Substitutions in a nanobody designed against RNase P component 4

The starting design was a 121-residue nanobody (VHH) modelled against a helical face of RNase P component 4 from an unclassified Candidatus Micrarchaeota. All structures and outcomes described here were computed and assessed at the interface; none was measured. Residues are numbered sequentially along each chain, not by an antibody scheme.

Target sequence: MGDLAKEIAMERIAILLDLCEQHKGNGELCKYYVGLVWKLVMRHKVKLPKKVKLRFCKHCKGYFVHGKNVRVRQNTNKKLMEYLCECGKTTYAKYGRHGDRKTCGMQHRHAVREDYYAKT

Starting nanobody: QVQLVESGGGLVQAGGSLRLSCAASGFTFKYSLFAWYRQAPGKEREWVAAIYEDPNTPRYADSVKGRFTISRDNAKNTVYLQMNSLKPEDTAVYYCNVFFIDSNGYLGDYWGQGTQVTVSA

Here is the predicted structure of the unmutated complex.
């Protein structure tokens, strides 16, 4: 019974995030969708994957659109990716060891992120 | 106070069509996400389709794409599921669901009682 409720919550969350991606030019609407996502997470004790949590700001509930409302920078000393939201808050994500990262043209994860989430 | 009433279910032969309705009342219809789910005997409830009021953007499970169409009529506060090319595996109780954040910031999550759809071979 609890597993079924969580599965339904996960489907709702996936739908809401797809809607955010489709309407990412409408920040107010996306904040409403992300608000619903957080209510579902808290209500049903859902564990969101880290890459999903990096699609939005947990503080202001803004859906991240690279180049608009979030800047991403690498902090190699602390081995963190820093997601700087326009609201002033920063979301941190750990990444693999420095040597795991390719140094030539393959460092375009920022450039392809929107395509990746659009396909999921 | 919030009510969702499904109707339009019934018995239909394979290849036939049915239109389900979900009449909604008792909440603000704007900024709500309506969905249809179904549950066959002995199976888990599964998502079928969803639509958001503004903008109207329908979404479908792979198993029903091209056969089912979700729509909404805001003037009647009603959501529809047009089911075409029905198959016996579409046999289930179909549930209407709505969820939204109310004006007080609380999550609204309401389900109808369901309507039976039976597709005979």
């Amino acid at each position: 019974m609890g597993d079924l409720a969580k599965e339904i919550a996960m489907e709702r969350i996936a739908i809401l995030l797809d809607l955010c991606e489709q309407h990412k030019g409408n920040g107010e609407l996306c904040k409403y969708y992300v608000g619903l996502v957080w209510k579902l997470v808290m209500r049903h004790k859902v564990k969101l994957p880290k890459k999903v949590k990096l699609r939005f700001c947990k503080h202001c509930k803004g859906y991240f659109v690279h180049g608009k409302n979030v800047r991403v920078r690498q902090n190699t000393n602390k081995k963190l990716m820093e997601y700087l939201c326009e609201c002033g808050k920063t979301t941190y994500a750990k990444y693999g060891r420095h040597g795991d990262r390719k140094t030539c043209g393959m460092q375009h994860r920022h450039a392809v992120r929107e395509d990746y989430y659009a396909k999921t | 106070q919030v009510q969702l009433v499904e109707s339009g279910g019934g018995l239909v032969q394979a290849g036939g069509s049915l239109r389900l309705s979900c009449a909604a009342s008792g909440f603000t219809f704007k900024y709500s996400l309506f969905a249809w789910y179904r549950q066959a005997p002995g199976k888990e409830r599964e998502w079928v389709a969803a639509i958001y009021e503004d903008p109207n953007t329908p979404r479908y499970a792979d198993s029903v794409k091209g056969r089912f169409t979700i729509s909404r009529d805001n003037a009647k506060n009603t959501v529809y599921l047009q089911m075409n090319s029905l198959k016996p595996e579409d046999t289930a109780v179909y549930y209407c669901n709505v969820f939204f954040i109310d004006s007080n910031g609380y999550l609204g999550d309401y389900w109808g009682q369901g309507t039976q759809v039976t597709v005979s071979a």

The binder's CDR1 and CDR2 lay across a largely hydrophobic patch formed by target Leu16, Leu19, Leu29, Tyr32 and Tyr33. CDR3 reached target Leu36, Lys39, Leu40 and Arg43, while framework residues covered target Ile8 and Ile15. Salt bridges joined binder Arg59 to target Asp18 and binder Asp109 to target Arg12. Each mutant was built on, and compared with, the best design up to that point, termed the template.

1. When R59A+D109N was put into the binder, predicted affinity fell sharply. Arg59 in CDR2 had paired with target Asp18, and Asp109 in CDR3 with target Arg12. Both replacements were uncharged, and the mutant could not be placed reliably on the target. Loss of the salt bridges was the likely cause, although the effects of the two substitutions could not be separated.

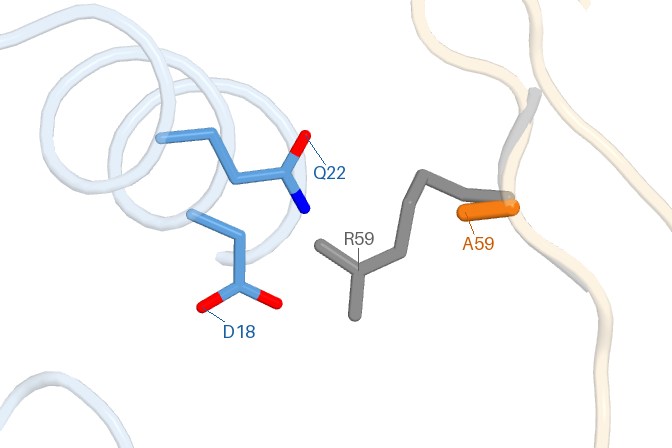
R59A laid onto the template's pose near target Asp18 and Gln22, with the old side chain gray, the new one orange and target residues blue. Only one of the repeated predictions is pictured each time, with dashes for its possible hydrogen bonds; the text follows the consensus of the predictions, so the two can differ.

2. With Y52F, the target was predicted to be held about as tightly as before. Tyr52 in CDR2 had rested against target Leu29, Tyr32 and Tyr33, whereas phenylalanine lay against target Ile15 and Leu19. Binder Phe99 also lost contact with target Leu40. The ring apparently traded one hydrophobic surface for another, with little need for the hydroxyl. The template was retained.

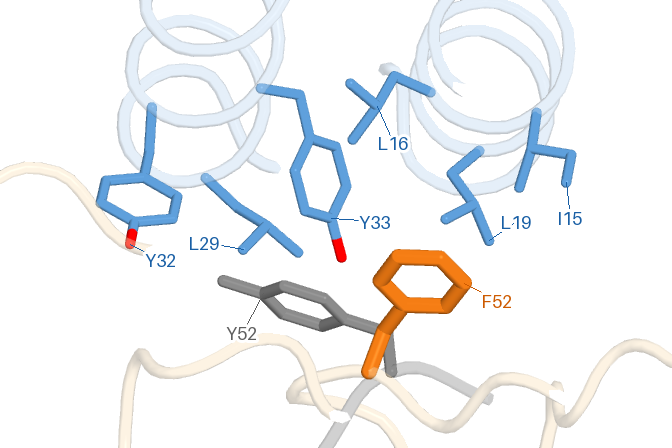
Y52F with target Ile15, Leu16, Leu19, Leu29, Tyr32 and Tyr33.

3. The result for F99L was improved predicted binding. Phe99 in CDR3 had contacted target Arg12, Leu16, Leu36 and Leu40, of which leucine kept Arg12 and Leu40. Binder Trp111 gained packing against target Arg12, while binder Pro55 left target Leu29. A smaller, more flexible hydrophobic side chain may have let the surrounding surfaces fit more comfortably. This mutant became the template.

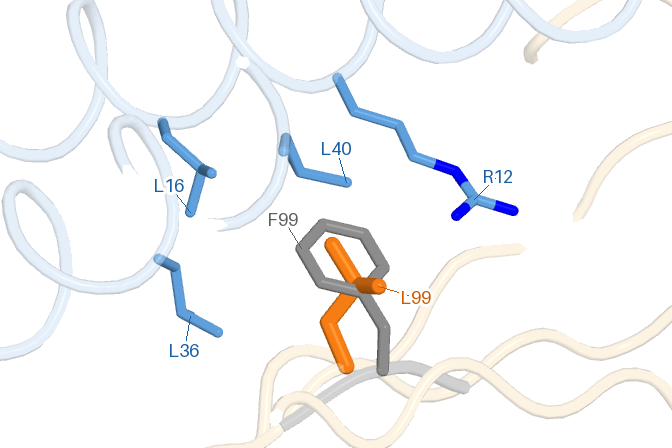
F99L with target Arg12, Leu16, Leu36 and Leu40.

4. N56F against the template was roughly a tie in predicted binding. Neither asparagine nor phenylalanine at this CDR2 position made persistent contact with the target, so the added ring seemingly had nothing to bury itself against. The substitution was not kept.

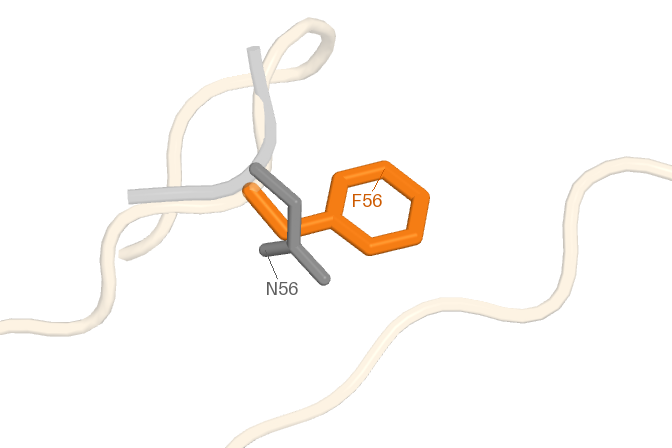
N56F, with no target residue close enough to be drawn.

5. D109V was predicted to make a much looser binder. Valine could not replace the salt bridge from Asp109 to target Arg12, and no dependable binding pose emerged. Removing this carboxylate was therefore damaging even with binder Arg59 intact, probably because a nonpolar group left the target's positive charge without its partner.

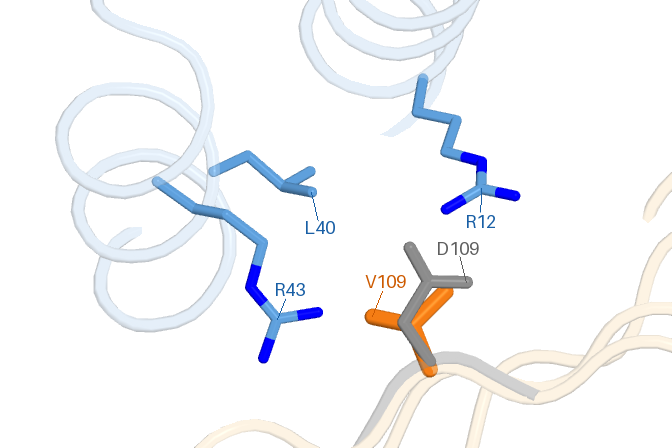
D109V laid onto the template's pose near target Arg12, Leu40 and Arg43.

6. Following E53L, the target was bound better in the model. Glu53 in CDR2 had only grazed target Tyr33, whereas leucine packed against target Leu29, Tyr32 and Tyr33. Binder Leu99 and Trp111 lost their packing on target Arg12. The gain plausibly came from replacing a charge, which is costly to bury, with a hydrocarbon suited to this aliphatic and aromatic patch. E53L was carried forward.

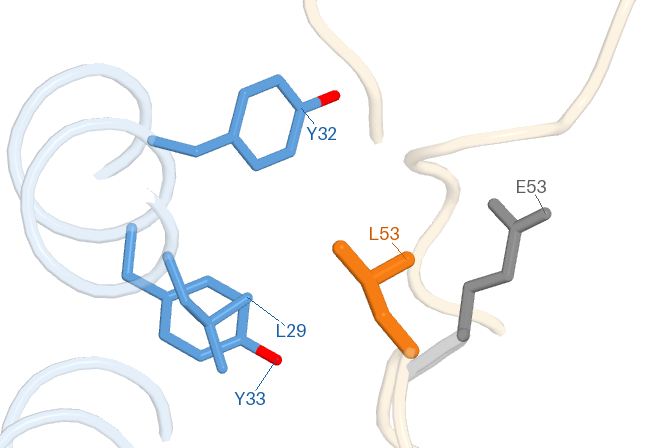
E53L with target Leu29, Tyr32 and Tyr33.

7. Introducing L33N lowered predicted affinity greatly. Leu33 in CDR1 made only marginal contact with target Leu16 in this template, yet the asparagine mutant had no convincing position on the target. That contact alone did not explain so large an effect. A polar amide may have been poorly accommodated beside the hydrophobic patch, or leucine may have supported the neighbouring binder loops.

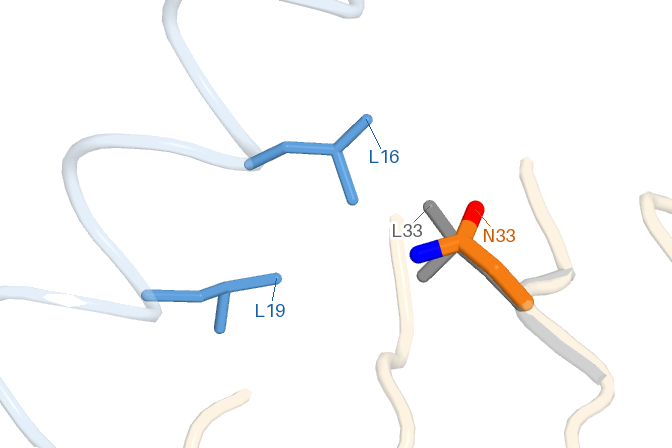
L33N laid onto the template's pose near target Leu16 and Leu19.

8. Once A50P was introduced, the target was expected to be held more tightly. Ala50, at the base of CDR2, had no lasting target contact, and proline merely brushed target Ile15. Elsewhere, binder Tyr31 exchanged its backbone hydrogen bond to target Tyr32 for packing and a hydrogen bond with target Glu28. Since proline restricts the backbone, the benefit may have come indirectly from how the loops were positioned. The mutant replaced the template.

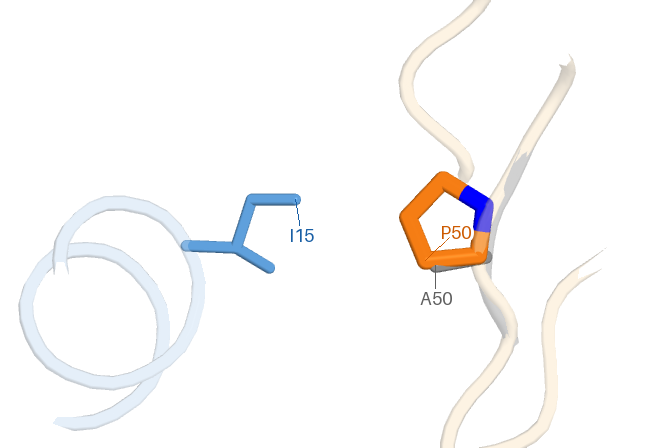
A50P with target Ile15.

9. For L107F, predicted binding held about steady. Leu107 in CDR3 had packed against target Lys39, Leu40 and Arg43, with a backbone hydrogen bond to Arg43. Phenylalanine kept the packing and reached target Leu36, but lacked that bond. Binder Ile101 gained contact with target Lys39, while binder Gly105 lost its backbone hydrogen bond to the same residue. Extra packing and lost hydrogen bonds appeared to cancel, and leucine was retained.

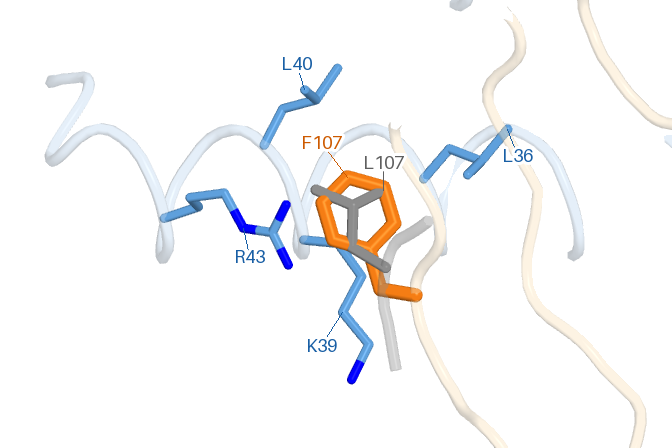
L107F with target Leu36, Lys39, Leu40 and Arg43.

10. Between D109Y and the template, the predicted advantage lay heavily with the template. In place of the salt bridge to target Arg12, tyrosine made only glancing contacts with target Ala5, Ile8, Ala9, Arg12 and His44. The binder shifted, separating its Tyr31 from target Glu28 and its Ile101 from target Gly35. A large neutral ring appeared to be no better a stand-in for the carboxylate than valine.

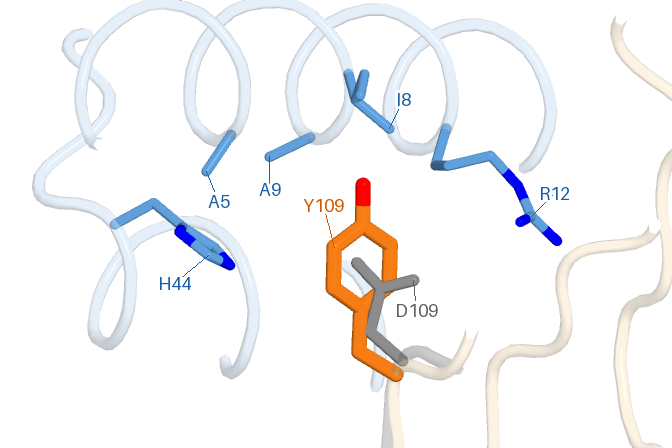
D109Y, with the template laid onto the mutant's pose, near target Ala5, Ile8, Ala9, Arg12 and His44.

11. L99W made the binder far looser in the prediction. Leu99 had contacted target Leu36 and Leu40 in this template, and tryptophan contacted target Arg12, Leu16 and Leu36. Binder Tyr52 gained target Ile15, but in CDR1, Tyr31 lost its hold on target Glu28 and Leu33 left target Leu16. The bulky indole may have acted as a wedge, making local contacts at the expense of the wider fit.

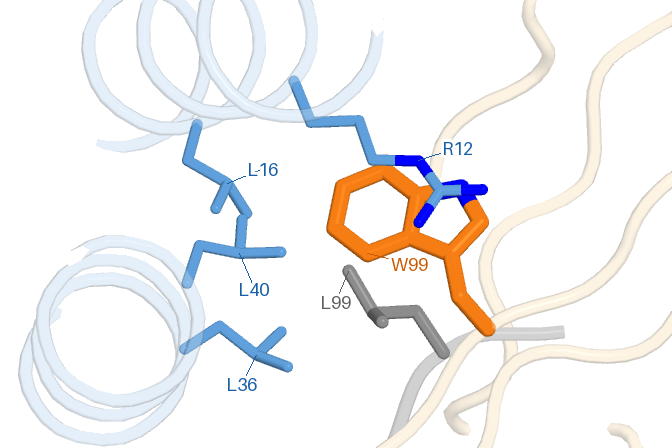
L99W with target Arg12, Leu16, Leu36 and Leu40.

12. After N56F+Y106E, the target was predicted to be bound better than by the template. Neither original residue had steadily engaged the target. Phe56 now packed against target His23 and Leu29, and Glu106 in CDR3 lightly touched target Lys39, where a negative charge could be favorable. N56F alone had been neutral, but on an earlier template, and Y106E was not tried alone, so neither could be credited individually. Both were carried forward.

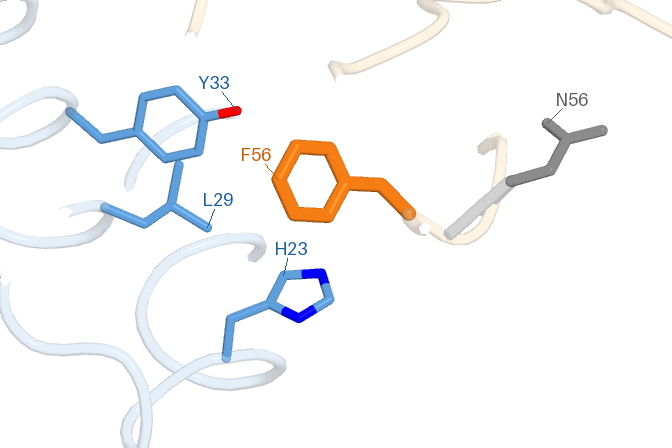
N56F with target His23, Leu29 and Tyr33.

13. When L99W was put into this new template, predicted affinity again fell steeply. Leucine had packed against target Arg12, and tryptophan added target Leu16 and Leu36. However, target Glu28 lost both its salt bridge with binder Lys30 and its hydrogen bond and packing with binder Tyr31. The recurrence supported the inference that bulk at position 99 disturbed the seating of CDR1.

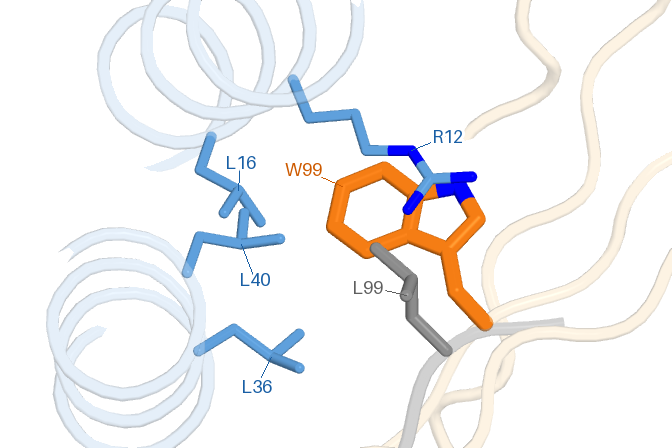
L99W with target Arg12, Leu16, Leu36 and Leu40.

14. With the reversion L99F, the target was expected to be held more weakly. Like tryptophan, phenylalanine contacted target Leu16 and Leu36 in addition to Arg12. The binder moved, bringing its Leu33 and Leu53 against target Tyr33 and its Ile51 against target Ile15, while its Lys30 and Tyr31 again parted from target Glu28. The penalty was milder than for tryptophan, consistent with a site limited by side-chain size.

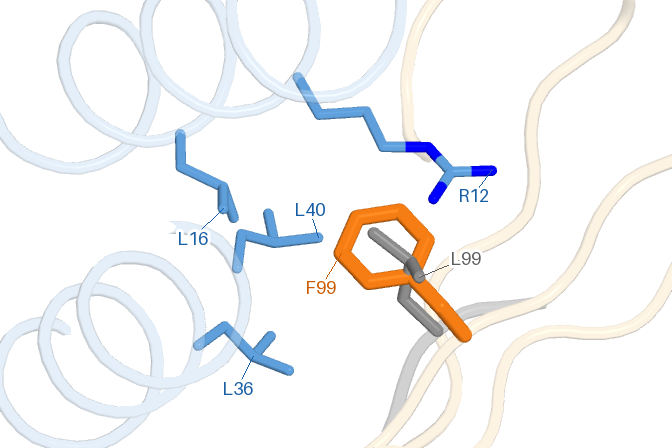
L99F with target Arg12, Leu16, Leu36 and Leu40.

15. The outcome for D109E was a deterioration in predicted binding. Glutamate preserved the salt bridge to target Arg12, added another to target Arg43 and hydrogen-bonded to target His44, while binder Trp111 gained target Ile8. Against this, binder Tyr37 lost its hydrogen bond to target Arg12, binder Glu44 left target Leu4, and the bridge from binder Arg59 to target Asp18 broke. Keeping the charge seemed to limit the damage, but the longer side chain may have pulled other contacts out of alignment. Aspartate was retained.

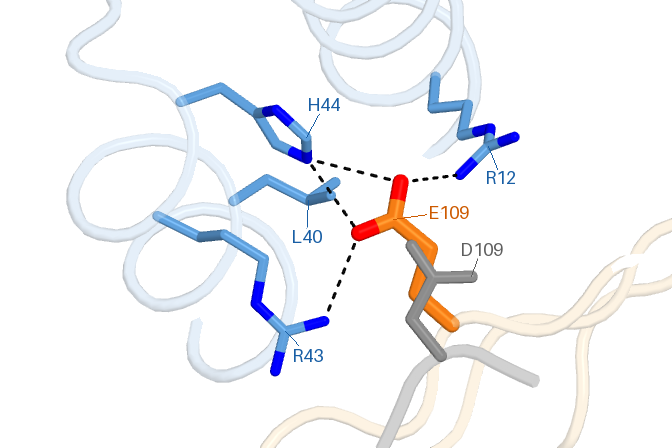
D109E with target Arg12, Leu40, Arg43 and His44.

The best design overall was mutant 12, which carried A50P+E53L+N56F+F99L+Y106E relative to the start. Its predicted binding was far better than that of the starting design, although confidence in the modelled interface was only moderate.

Final nanobody: QVQLVESGGGLVQAGGSLRLSCAASGFTFKYSLFAWYRQAPGKEREWVAPIYLDPFTPRYADSVKGRFTISRDNAKNTVYLQMNSLKPEDTAVYYCNVLFIDSNGELGDYWGQGTQVTVSA

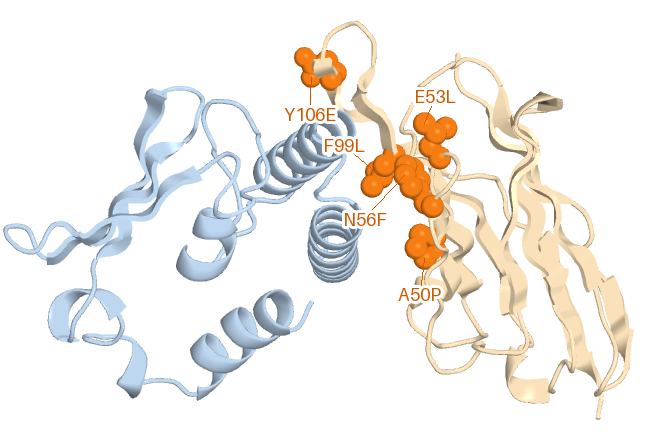
The final complex, with the target pale blue, the binder pale orange and side chains that differ from the start as orange spheres.

Overall, the predictions favored hydrophobic coverage of the target's helices, framed by well-placed charges. The clearest preference was for aspartate at binder position 109, facing target Arg12, which in the final model also hydrogen-bonded to binder Tyr37 and Asn97. Binder Arg59 paired with target Asp18, and binder Lys30 and Tyr31 held target Glu28, though none of these was substituted alone. Binder Ile101, Gly105 and Leu107 supplied backbone hydrogen bonds to target Tyr32, Lys39 and Arg43, respectively.

Leucine was favored at binder positions 33 and 99, and also at 53, although its packing there was not prominent in the final model. Proline was favored at 50, and Phe56 and Glu106 as a pair. Position 52 accepted tyrosine or phenylalanine, and position 107 leucine or phenylalanine. The predictions argued against a neutral or longer side chain at 109, a polar amide at 33 and aromatic bulk at 99, since even substitutions that added local contacts could unsettle the rest of the interface.